Interviewer: The target is a LysR family transcriptional regulator from Gammaproteobacteria: MDQLRAIKYFSKVVETGSFTKAANAFKVPPSSLSRRVSDLEKSLGATLLKRSTRIVKLTEVGQVYYDDMQQVLDQIEQSKETVRSYQTTPMGRLRISSMVGFGEKNTATTVG

The starting antibody Fv, numbered sequentially along each chain, is: VH: EVQLQQSGPVLVKPGASVKISCKASGYGFYNSVTHWVRQSNGKSLEWIGRISASDGDTSYKHNFKDKASLTVDKSSSTAYMELHSLTSEDSAVYYCARLLNFYWGQGTTLTVSS VL: QAVVTQESALTTSPGETVTLTCRSSTGAITDAHYVNWVQEKPDHLFTGLIAGTTIRNPGVPARFSGSLIGDKAALTITGAQTEDEAIYFCALRLEDRWVFGGGTKLTVL

A model of the two together, with the target as the first chain:
């Protein structure tokens, strides 16, 4: 199971309140998006979304998971930007200047 | 700790534009949805619009479609609202909020004075 | 278009249970409206209490609960306290837009 993709799908369903709108945002069939979210729930052993024919609602654990996953997705994107900066930076090990609230808060003297 | 920090109060003349910032800290930004709301004369709240940080997708209340422009800067974890062609009727306190995550900024007071 | 109506004011006493309601001009409120409840304290201090009709924000006291009652959304404060004196707004998600109610001023005497 592509767990990252399933987390993104789940997050978009929460954001839009609709499996159909979320599926349109990713340009996939609604049934495919719904299946991947269900597979995510099975892998976690928890129901994140209560579904009826007309209603999509977060469960209590679903809200906690959503909040946590926004931070995880943010970290993944920040890590990608760090990797990309190594493609353009001669000194690839000097990268502390942009990390706010993580680790040391030193101003890197060589980045200036 | 405050998780949404807005820019300070603004006093401008009619016809001006202003850009209000909303910096997120201690919370994920990349896939967040920032909503903007105003409160006029300490009364009702009016939803202005929202922006999805992941793709920059926006939605506006009809009467704000030409008044407000929402943007994000992922590198600084900051959402922006620019307000155009200001009149005294735009004087209000403006908030950014994460309506799906319970968080509100502290508000930015905008005063449009002739 | 859609109008969201709340009681303008309610008065309660410490220890009492009080229920604030939220009503939509477009029909019954359901879980699809993703109802939020927000508290405003003096100096424009806004705190999100409830999202998705029933989900309490971590750190919000357990005396606050959200529900649907008939066609309305409700915020119930079980055992009100003096610090609960505030203005309470509900907000509904209508498709890709949000509509706020006019707010209820709760006085705790």
């Amino acid at each position: 199971m592509d767990q990252l993709r399933a987390i993104k799908y789940f997050s978009k369903v929460v954001e839009t309140g609709s499996f159909t709108k979320a599926a349109n945002a990713f340009k996939v069939p609604p049934s495919s998006l719904s299946r991947r979210v269900s597979d995510l729930e099975k892998s976690l052993g928890a129901t994140l979304l209560k579904r009826s024919t007309r209603i999509v609602k977060l469960t209590e654990v679903g809200q906690v998971y959503y909040d946590d996953m926004q931070q995880v997705l943010d970290q993944i994107e920040q890590s990608k930007e760090t990797v990309r900066s190594y493609q353009t930076t001669p000194m690839g090990r000097l990268r502390i200047s942009s990390m706010v609230g993580f680790g040391e808060k030193n101003t890197a003297t060589t980045v200036g | 700790e405050v998780q949404l920090q807005q820019s300070g109060p603004v006093l401008v003349k009619p016809g001006a534009s202003v850009k209000i910032s909303c910096k997120a800290s201690g919370y994920g930004f990349y896939n967040s949805v920032t909503h903007w709301v105003r409160q006029s004369n300490g009364k009702s709240l009016e939803w202005i619009g929202r922006i999805s940080a992941s793709d920059g997708d926006t939605s506006y209340k009809h009467n704000f479609k030409d008044k407000a422009s929402l943007t994000v800067d992922k590198s600084s974890s900051t959402a922006y609202m620019e307000l155009h062609s200001l009149t005294s009727e735009d004087s209000a306190v403006y908030y950014c909020a994460r309506l799906l995550n319970f968080y509100w900024g502290q508000g930015t007071t905008l005063t449009v004075s002739s | 278009q859609a109008v969201v109506t709340q009681e303008s004011a309610l008065t309660t006493s410490p220890g009492e249970t009080v229920t604030l309601t939220c009503r939509s001009s477009t029909g019954a409120i359901t879980d699809a409206h993703y109802v939020n409840w927000v508290q405003e304290k003096p100096d424009h201090l806004f705190t999100g209490l409830i999202a998705g009709t029933t989900i309490r924000n971590p750190g919000v006291p357990a005396r606050f609960s959200g529900s649907l009652i008939g066609d309305k959304a409700a915020l119930t404060i079980t055992g009100a306290q003096t610090e609960d004196e505030a203005i309470y707004f509900c907000a509904l998600r209508l498709e890709d837009r949000w509509v706020f109610g006019g707010g209820t001023k709760l006085t705790v005497l």

Designer: Every structure and binding outcome here comes from prediction, not measurement.

Interviewer: How does heavy-chain Y30R affect the bound state?

Designer: It is predicted to stabilise it. In CDR-H1, arginine keeps tyrosine's backbone hydrogen bond to target Asp74 and its packing against Asp74 and Glu77. It also reaches Gln78 and forms salt bridges with Asp74 and Glu81, so positive charge probably suits this acidic helix. This design becomes the parent, the base for further mutations.

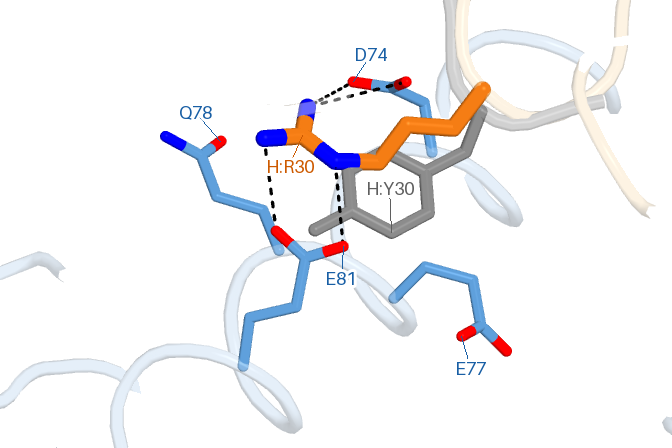
Heavy-chain Y30R, with the old side chain gray, the new one orange, and target Asp74, Glu77, Gln78 and Glu81 blue. Each close-up shows one of several predicted models, with close polar atoms joined by dashes; some don't hold up in repeat predictions, and the text doesn't count them.

Interviewer: Should I expect heavy-chain D55W to leave binding intact, or change it?

Designer: Expect a change for the worse. Asp55 in CDR-H2 forms a salt bridge with target Lys12, whereas tryptophan rests against Lys12 and Phe26. Charge seems more useful here than bulk, even though heavy-chain Asp57 takes over the bridge. The parent stays.

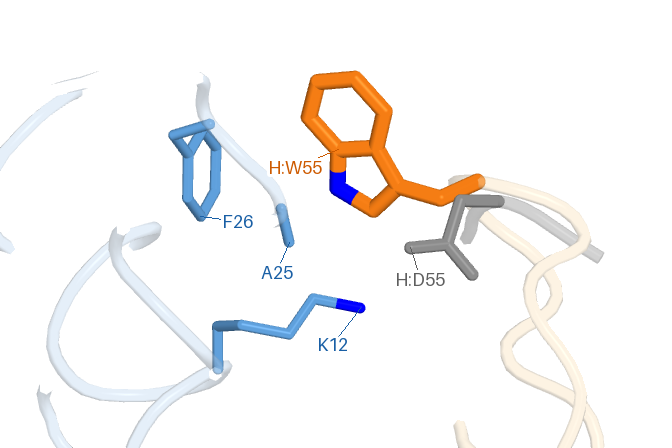
Heavy-chain D55W with target Lys12, Ala25 and Phe26.

Interviewer: Is heavy-chain N31Y likely to strengthen binding?

Designer: Yes, the predicted gain is large, and it is carried forward. Both residues touch target Leu73 and make a backbone hydrogen bond to Gln70. Tyrosine gives up a bond to Leu73's backbone, while heavy-chain Asn101 gains one to target Gln70. The ring may cover the helix better, though the contacts hardly explain so large a gain.

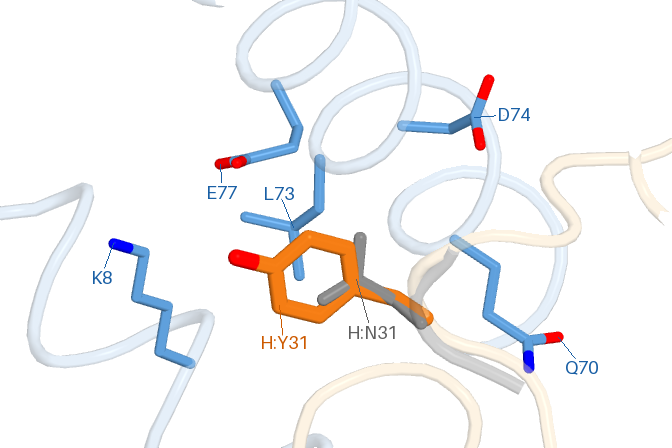
Heavy-chain N31Y with target Lys8, Gln70, Leu73, Asp74 and Glu77.

Interviewer: Does heavy-chain D55K + light-chain D96Q sacrifice binding strength?

Designer: Yes, a great deal in the prediction, so neither is kept. Heavy-chain Lys55 loses the salt bridge to target Lys12 and finds no stable partner. In CDR-L3, Gln96 merely touches target Lys21, where aspartate forms a bridge. Losing both charge pairs probably hurts, but their shares cannot be separated.

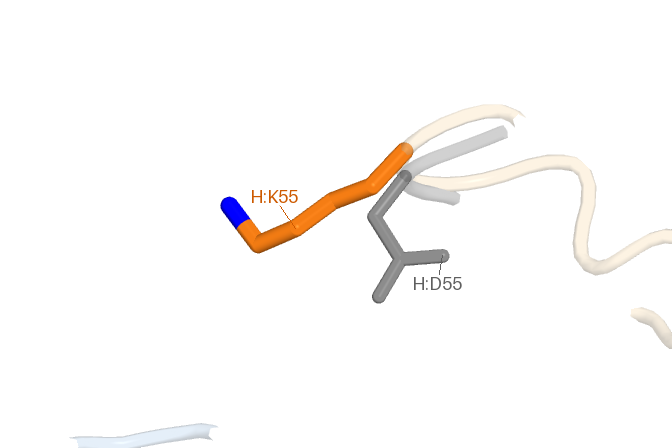
Heavy-chain D55K, with the old binder laid onto the new pose and no target residue near enough to draw.

Interviewer: Assume heavy-chain G26T + light-chain D31L is introduced. Is binding predicted to drop?

Designer: Yes, it is predicted to drop, and the parent stands. In CDR-L1, leucine still lies against target Lys57 but cannot keep aspartate's salt bridge. Heavy-chain position 26 only grazes the target either way, and heavy-chain Leu100 loses contact with target Val14. The missing bridge is a plausible cause, though neither mutation is isolated.

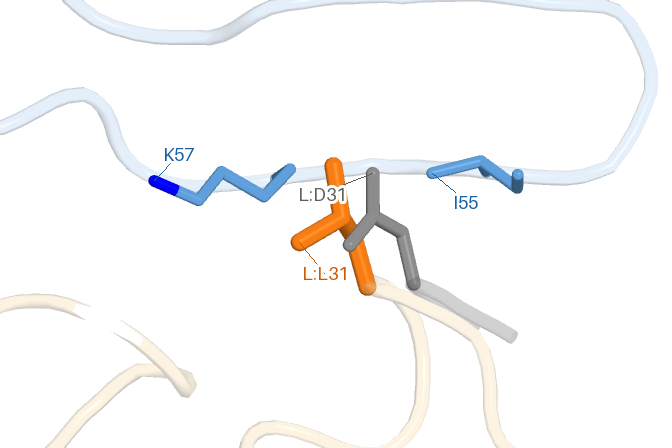
Light-chain D31L with target Ile55 and Lys57.

Interviewer: Estimate whether heavy-chain G28S improves, impairs or maintains binding.

Designer: It is expected to impair it severely, so glycine stays. Serine presses against target Gln71 and Asp74, which glycine only brushes, and heavy-chain Phe29 and Arg30 lose their backbone hydrogen bonds to Asp74. Even a small side chain seems to unseat CDR-H1.

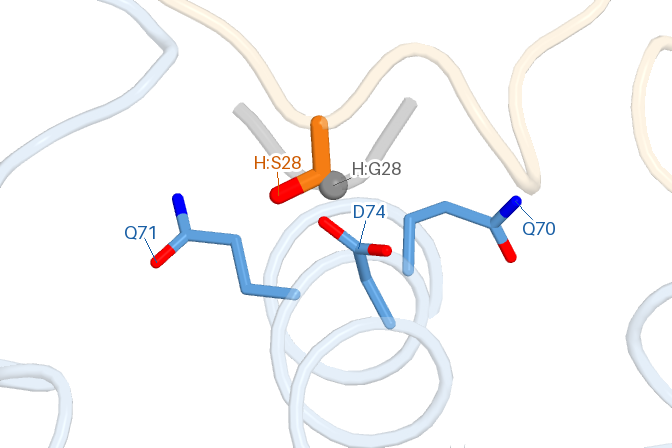
Heavy-chain G28S with target Gln70, Gln71 and Asp74.

Interviewer: How would you characterise the impact of heavy-chain R30Y on the bound state?

Designer: The modelled complex is greatly destabilised, and arginine remains. The reversion keeps the backbone bond to target Asp74 and touches Glu77 and Glu81, but forfeits the salt bridges. That supports charge as the reason for the first round's gain.

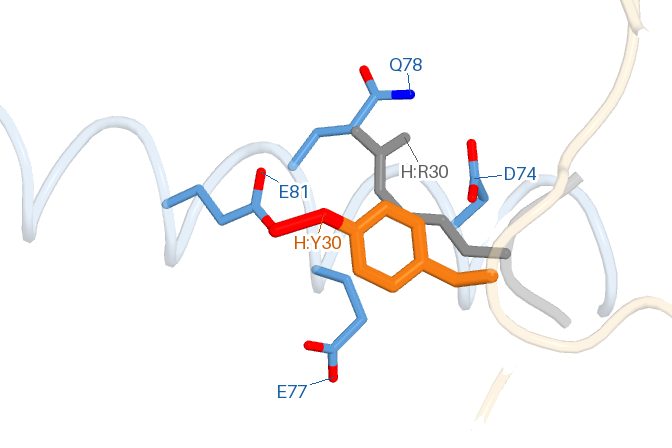
Heavy-chain R30Y with target Asp74, Glu77, Gln78 and Glu81.

Interviewer: Would heavy-chain F29K leave binding intact, or change it?

Designer: Predicted binding changes much for the worse, so Phe29 stays. The backbone bond to target Asp74 survives, but heavy-chain Arg30 loses its packing there, and heavy-chain Tyr31 its bond to target Gln70. Phenylalanine may support the loop from within, a job ill suited to charged lysine.

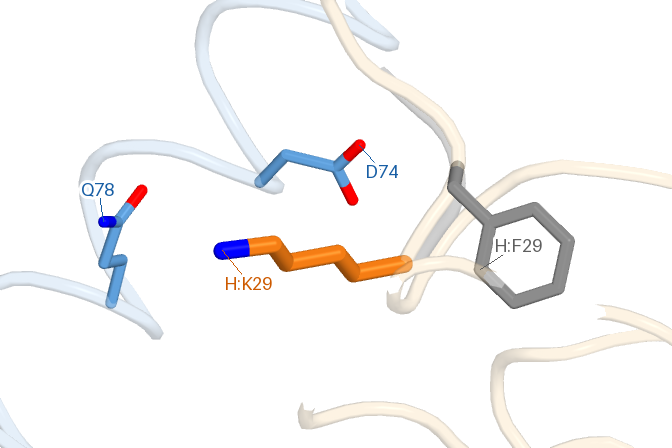
Heavy-chain F29K with target Asp74 and Gln78.

Interviewer: Is heavy-chain L100I + light-chain Y34F likely to strengthen binding?

Designer: Yes, that is the prediction, and this becomes the parent. In CDR-H3, isoleucine keeps leucine's contact with target Val14 and backbone bond to Gln63, and adds packing against Glu15 and Tyr66. The light-chain ring, without its hydroxyl, shifts from target Lys57 to Leu58. A better nonpolar fit may outweigh the hydrogen bonds CDR-H2 loses to target Lys12, but neither mutation can be credited alone.

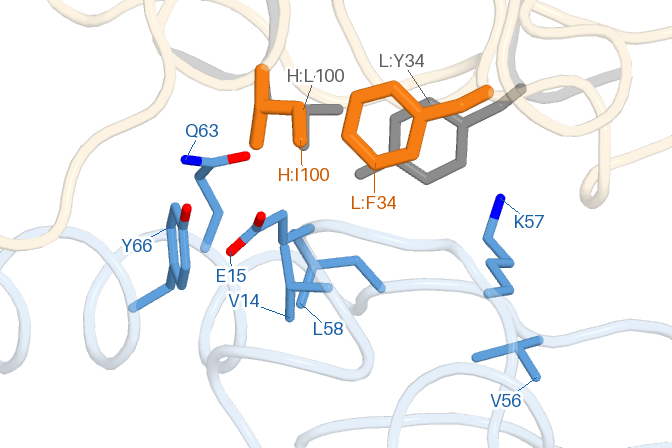
Heavy-chain L100I + light-chain Y34F with target Val14, Glu15, Lys57, Leu58, Gln63 and Tyr66.

Interviewer: Does heavy-chain Y27F sacrifice binding strength?

Designer: No, computed strength is about the same. Either ring only skims target Gln71, so the hydroxyl appears to matter little, although heavy-chain Ile100 loses contact with target Glu15. With no clear gain, the parent keeps tyrosine.

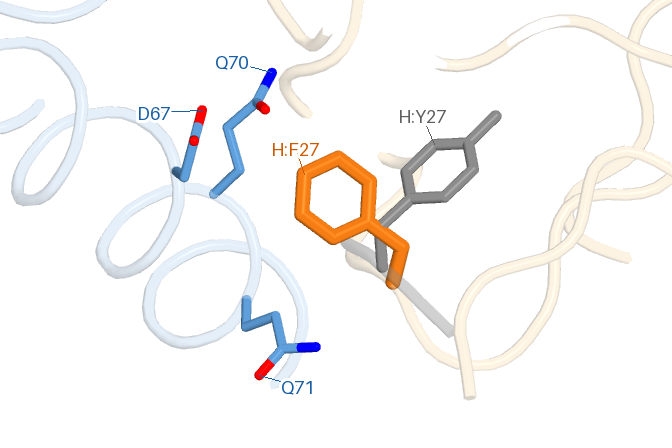
Heavy-chain Y27F with target Asp67, Gln70 and Gln71.

Interviewer: Suppose heavy-chain S32A + I100A is introduced. Is binding predicted to drop?

Designer: Yes, it is predicted to drop sharply, and both are set aside. Position 32 scarcely meets target Gln70 either way. Ala100 loses isoleucine's packing against target Val14, Glu15 and Tyr66 and its bond to Gln63, while neighbouring CDR-H3 contacts vanish too. The emptied patch is the likelier cause, though the pairing leaves that unproven.

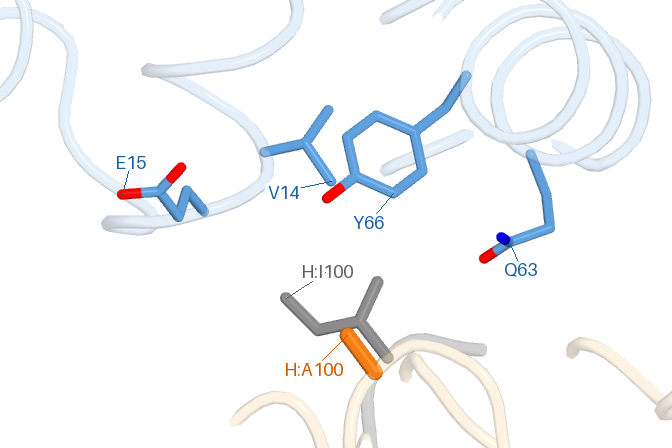
Heavy-chain I100A with target Val14, Glu15, Gln63 and Tyr66.

Interviewer: Would you estimate that heavy-chain Y31L improves, impairs or maintains binding?

Designer: It impairs predicted binding, so Tyr31 stays. Leucine keeps the contacts with target Gln70 and Leu73, yet heavy-chain Ser52, Asp55 and Arg98 lose their links to target Glu15, Lys12 and Gln70, respectively. Perhaps the larger ring helps seat the surrounding loops.

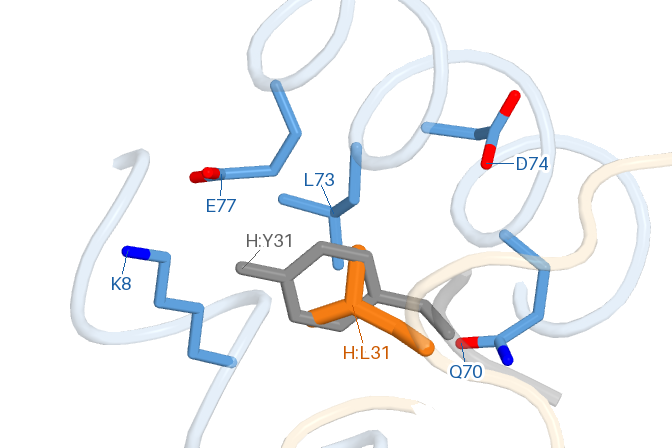
Heavy-chain Y31L with target Lys8, Gln70, Leu73, Asp74 and Glu77.

Interviewer: What does heavy-chain V33R do to the bound state?

Designer: It destabilises the modelled complex, and valine is retained. Valine simply rests against target Glu15, while arginine adds a salt bridge and a hydrogen bond to that residue's backbone. However, heavy-chain Ser52, Asp55 and Arg98 again lose their partners. The long side chain probably disrupts more than it contributes.

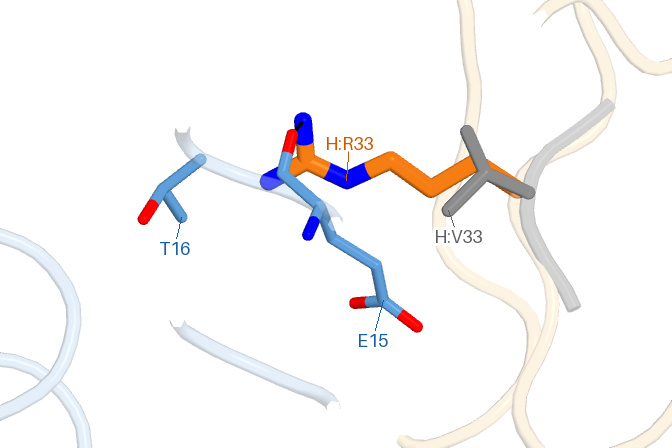
Heavy-chain V33R with target Glu15 and Thr16.

Interviewer: On the current parent, should I expect heavy-chain R30Y to leave binding intact, or change it?

Designer: Expect it to worsen, so Arg30 stays. Tyrosine holds on to target Asp74 and Glu77, but loses the Gln78 contact and the Asp74 salt bridge. Arginine's charge appears useful even in this parent, where it has no bridge to target Glu81.

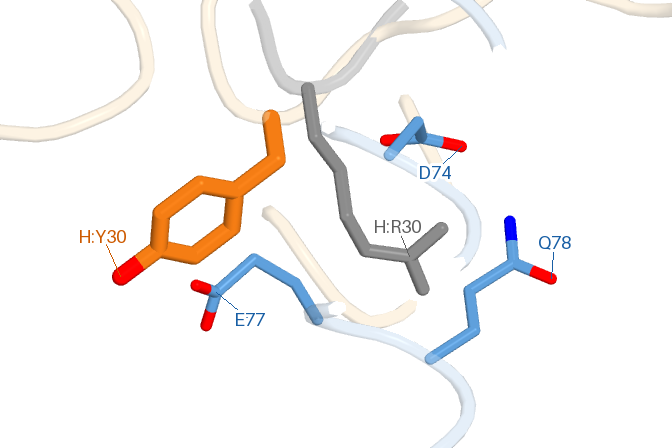
Heavy-chain R30Y with target Asp74, Glu77 and Gln78.

Interviewer: Is heavy-chain Y31N likely to strengthen binding?

Designer: No, it is predicted to weaken it greatly, and the parent stands. Asparagine trades the backbone bond to target Gln70 for a bond to Leu73's backbone. Heavy-chain Arg98 loses target Gln70, and heavy-chain Ile100 loses its links to target Glu15 and Gln63. This again suggests that tyrosine steadies the wider interface.

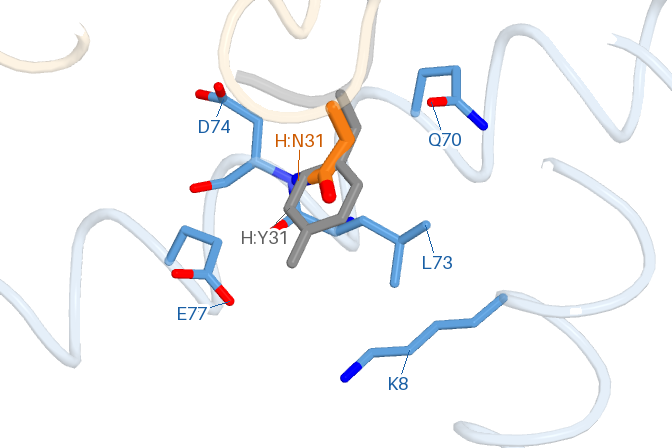
Heavy-chain Y31N with target Lys8, Gln70, Leu73, Asp74 and Glu77.

Interviewer: Does heavy-chain R30L sacrifice binding strength?

Designer: Yes, the computed loss is large, and it is not kept. Leucine preserves the backbone bond and the packing against target Asp74 and Glu77, but loses the salt bridge and Gln78 contact. CDR-H3 also loses hydrogen bonds to target Gln70. Nonpolar packing seems a poor substitute for charge here.

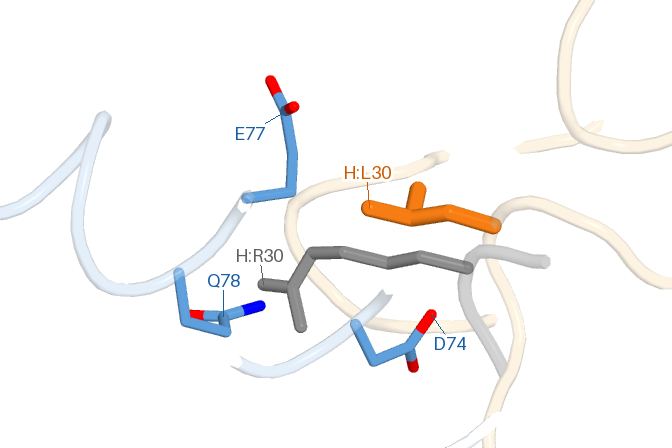
Heavy-chain R30L with target Asp74, Glu77 and Gln78.

Interviewer: Which design is best overall?

Designer: The one with heavy-chain Y30R + N31Y + L100I and light-chain Y34F. It is predicted to bind far better than the start, with a confidently modelled interface: VH: EVQLQQSGPVLVKPGASVKISCKASGYGFRYSVTHWVRQSNGKSLEWIGRISASDGDTSYKHNFKDKASLTVDKSSSTAYMELHSLTSEDSAVYYCARLINFYWGQGTTLTVSS VL: QAVVTQESALTTSPGETVTLTCRSSTGAITDAHFVNWVQEKPDHLFTGLIAGTTIRNPGVPARFSGSLIGDKAALTITGAQTEDEAIYFCALRLEDRWVFGGGTKLTVL

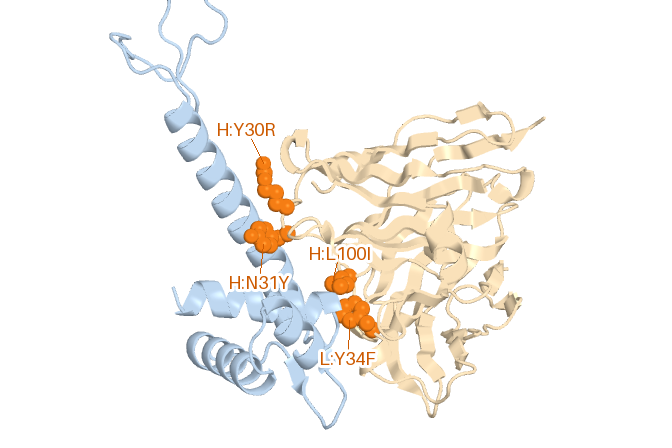
The final complex, with the target pale blue, the binder pale orange and the changed side chains as orange spheres.

Interviewer: What does this target want from a binder?

Designer: The predictions favour a CDR-H1 lying close against the target helix around Asp74. On the heavy chain, that means positively charged Arg30 facing the acidic residues and aromatic Tyr31 against target Leu73, with tiny Gly28 and hydrophobic Phe29 apparently keeping the loop in place. They also favour a substantial nonpolar side chain at heavy-chain position 100, against target Val14 and Tyr66. Isoleucine does best there, in combination with light-chain Phe34 beside target Leu58.

They support keeping heavy-chain Asp55 opposite target Lys12 and, less certainly, light-chain Asp31 opposite target Lys57. They argue against trading those salt bridges for packing, enlarging heavy-chain Gly28, or replacing compact heavy-chain Val33 with arginine, whose new salt bridge comes at the cost of contacts elsewhere.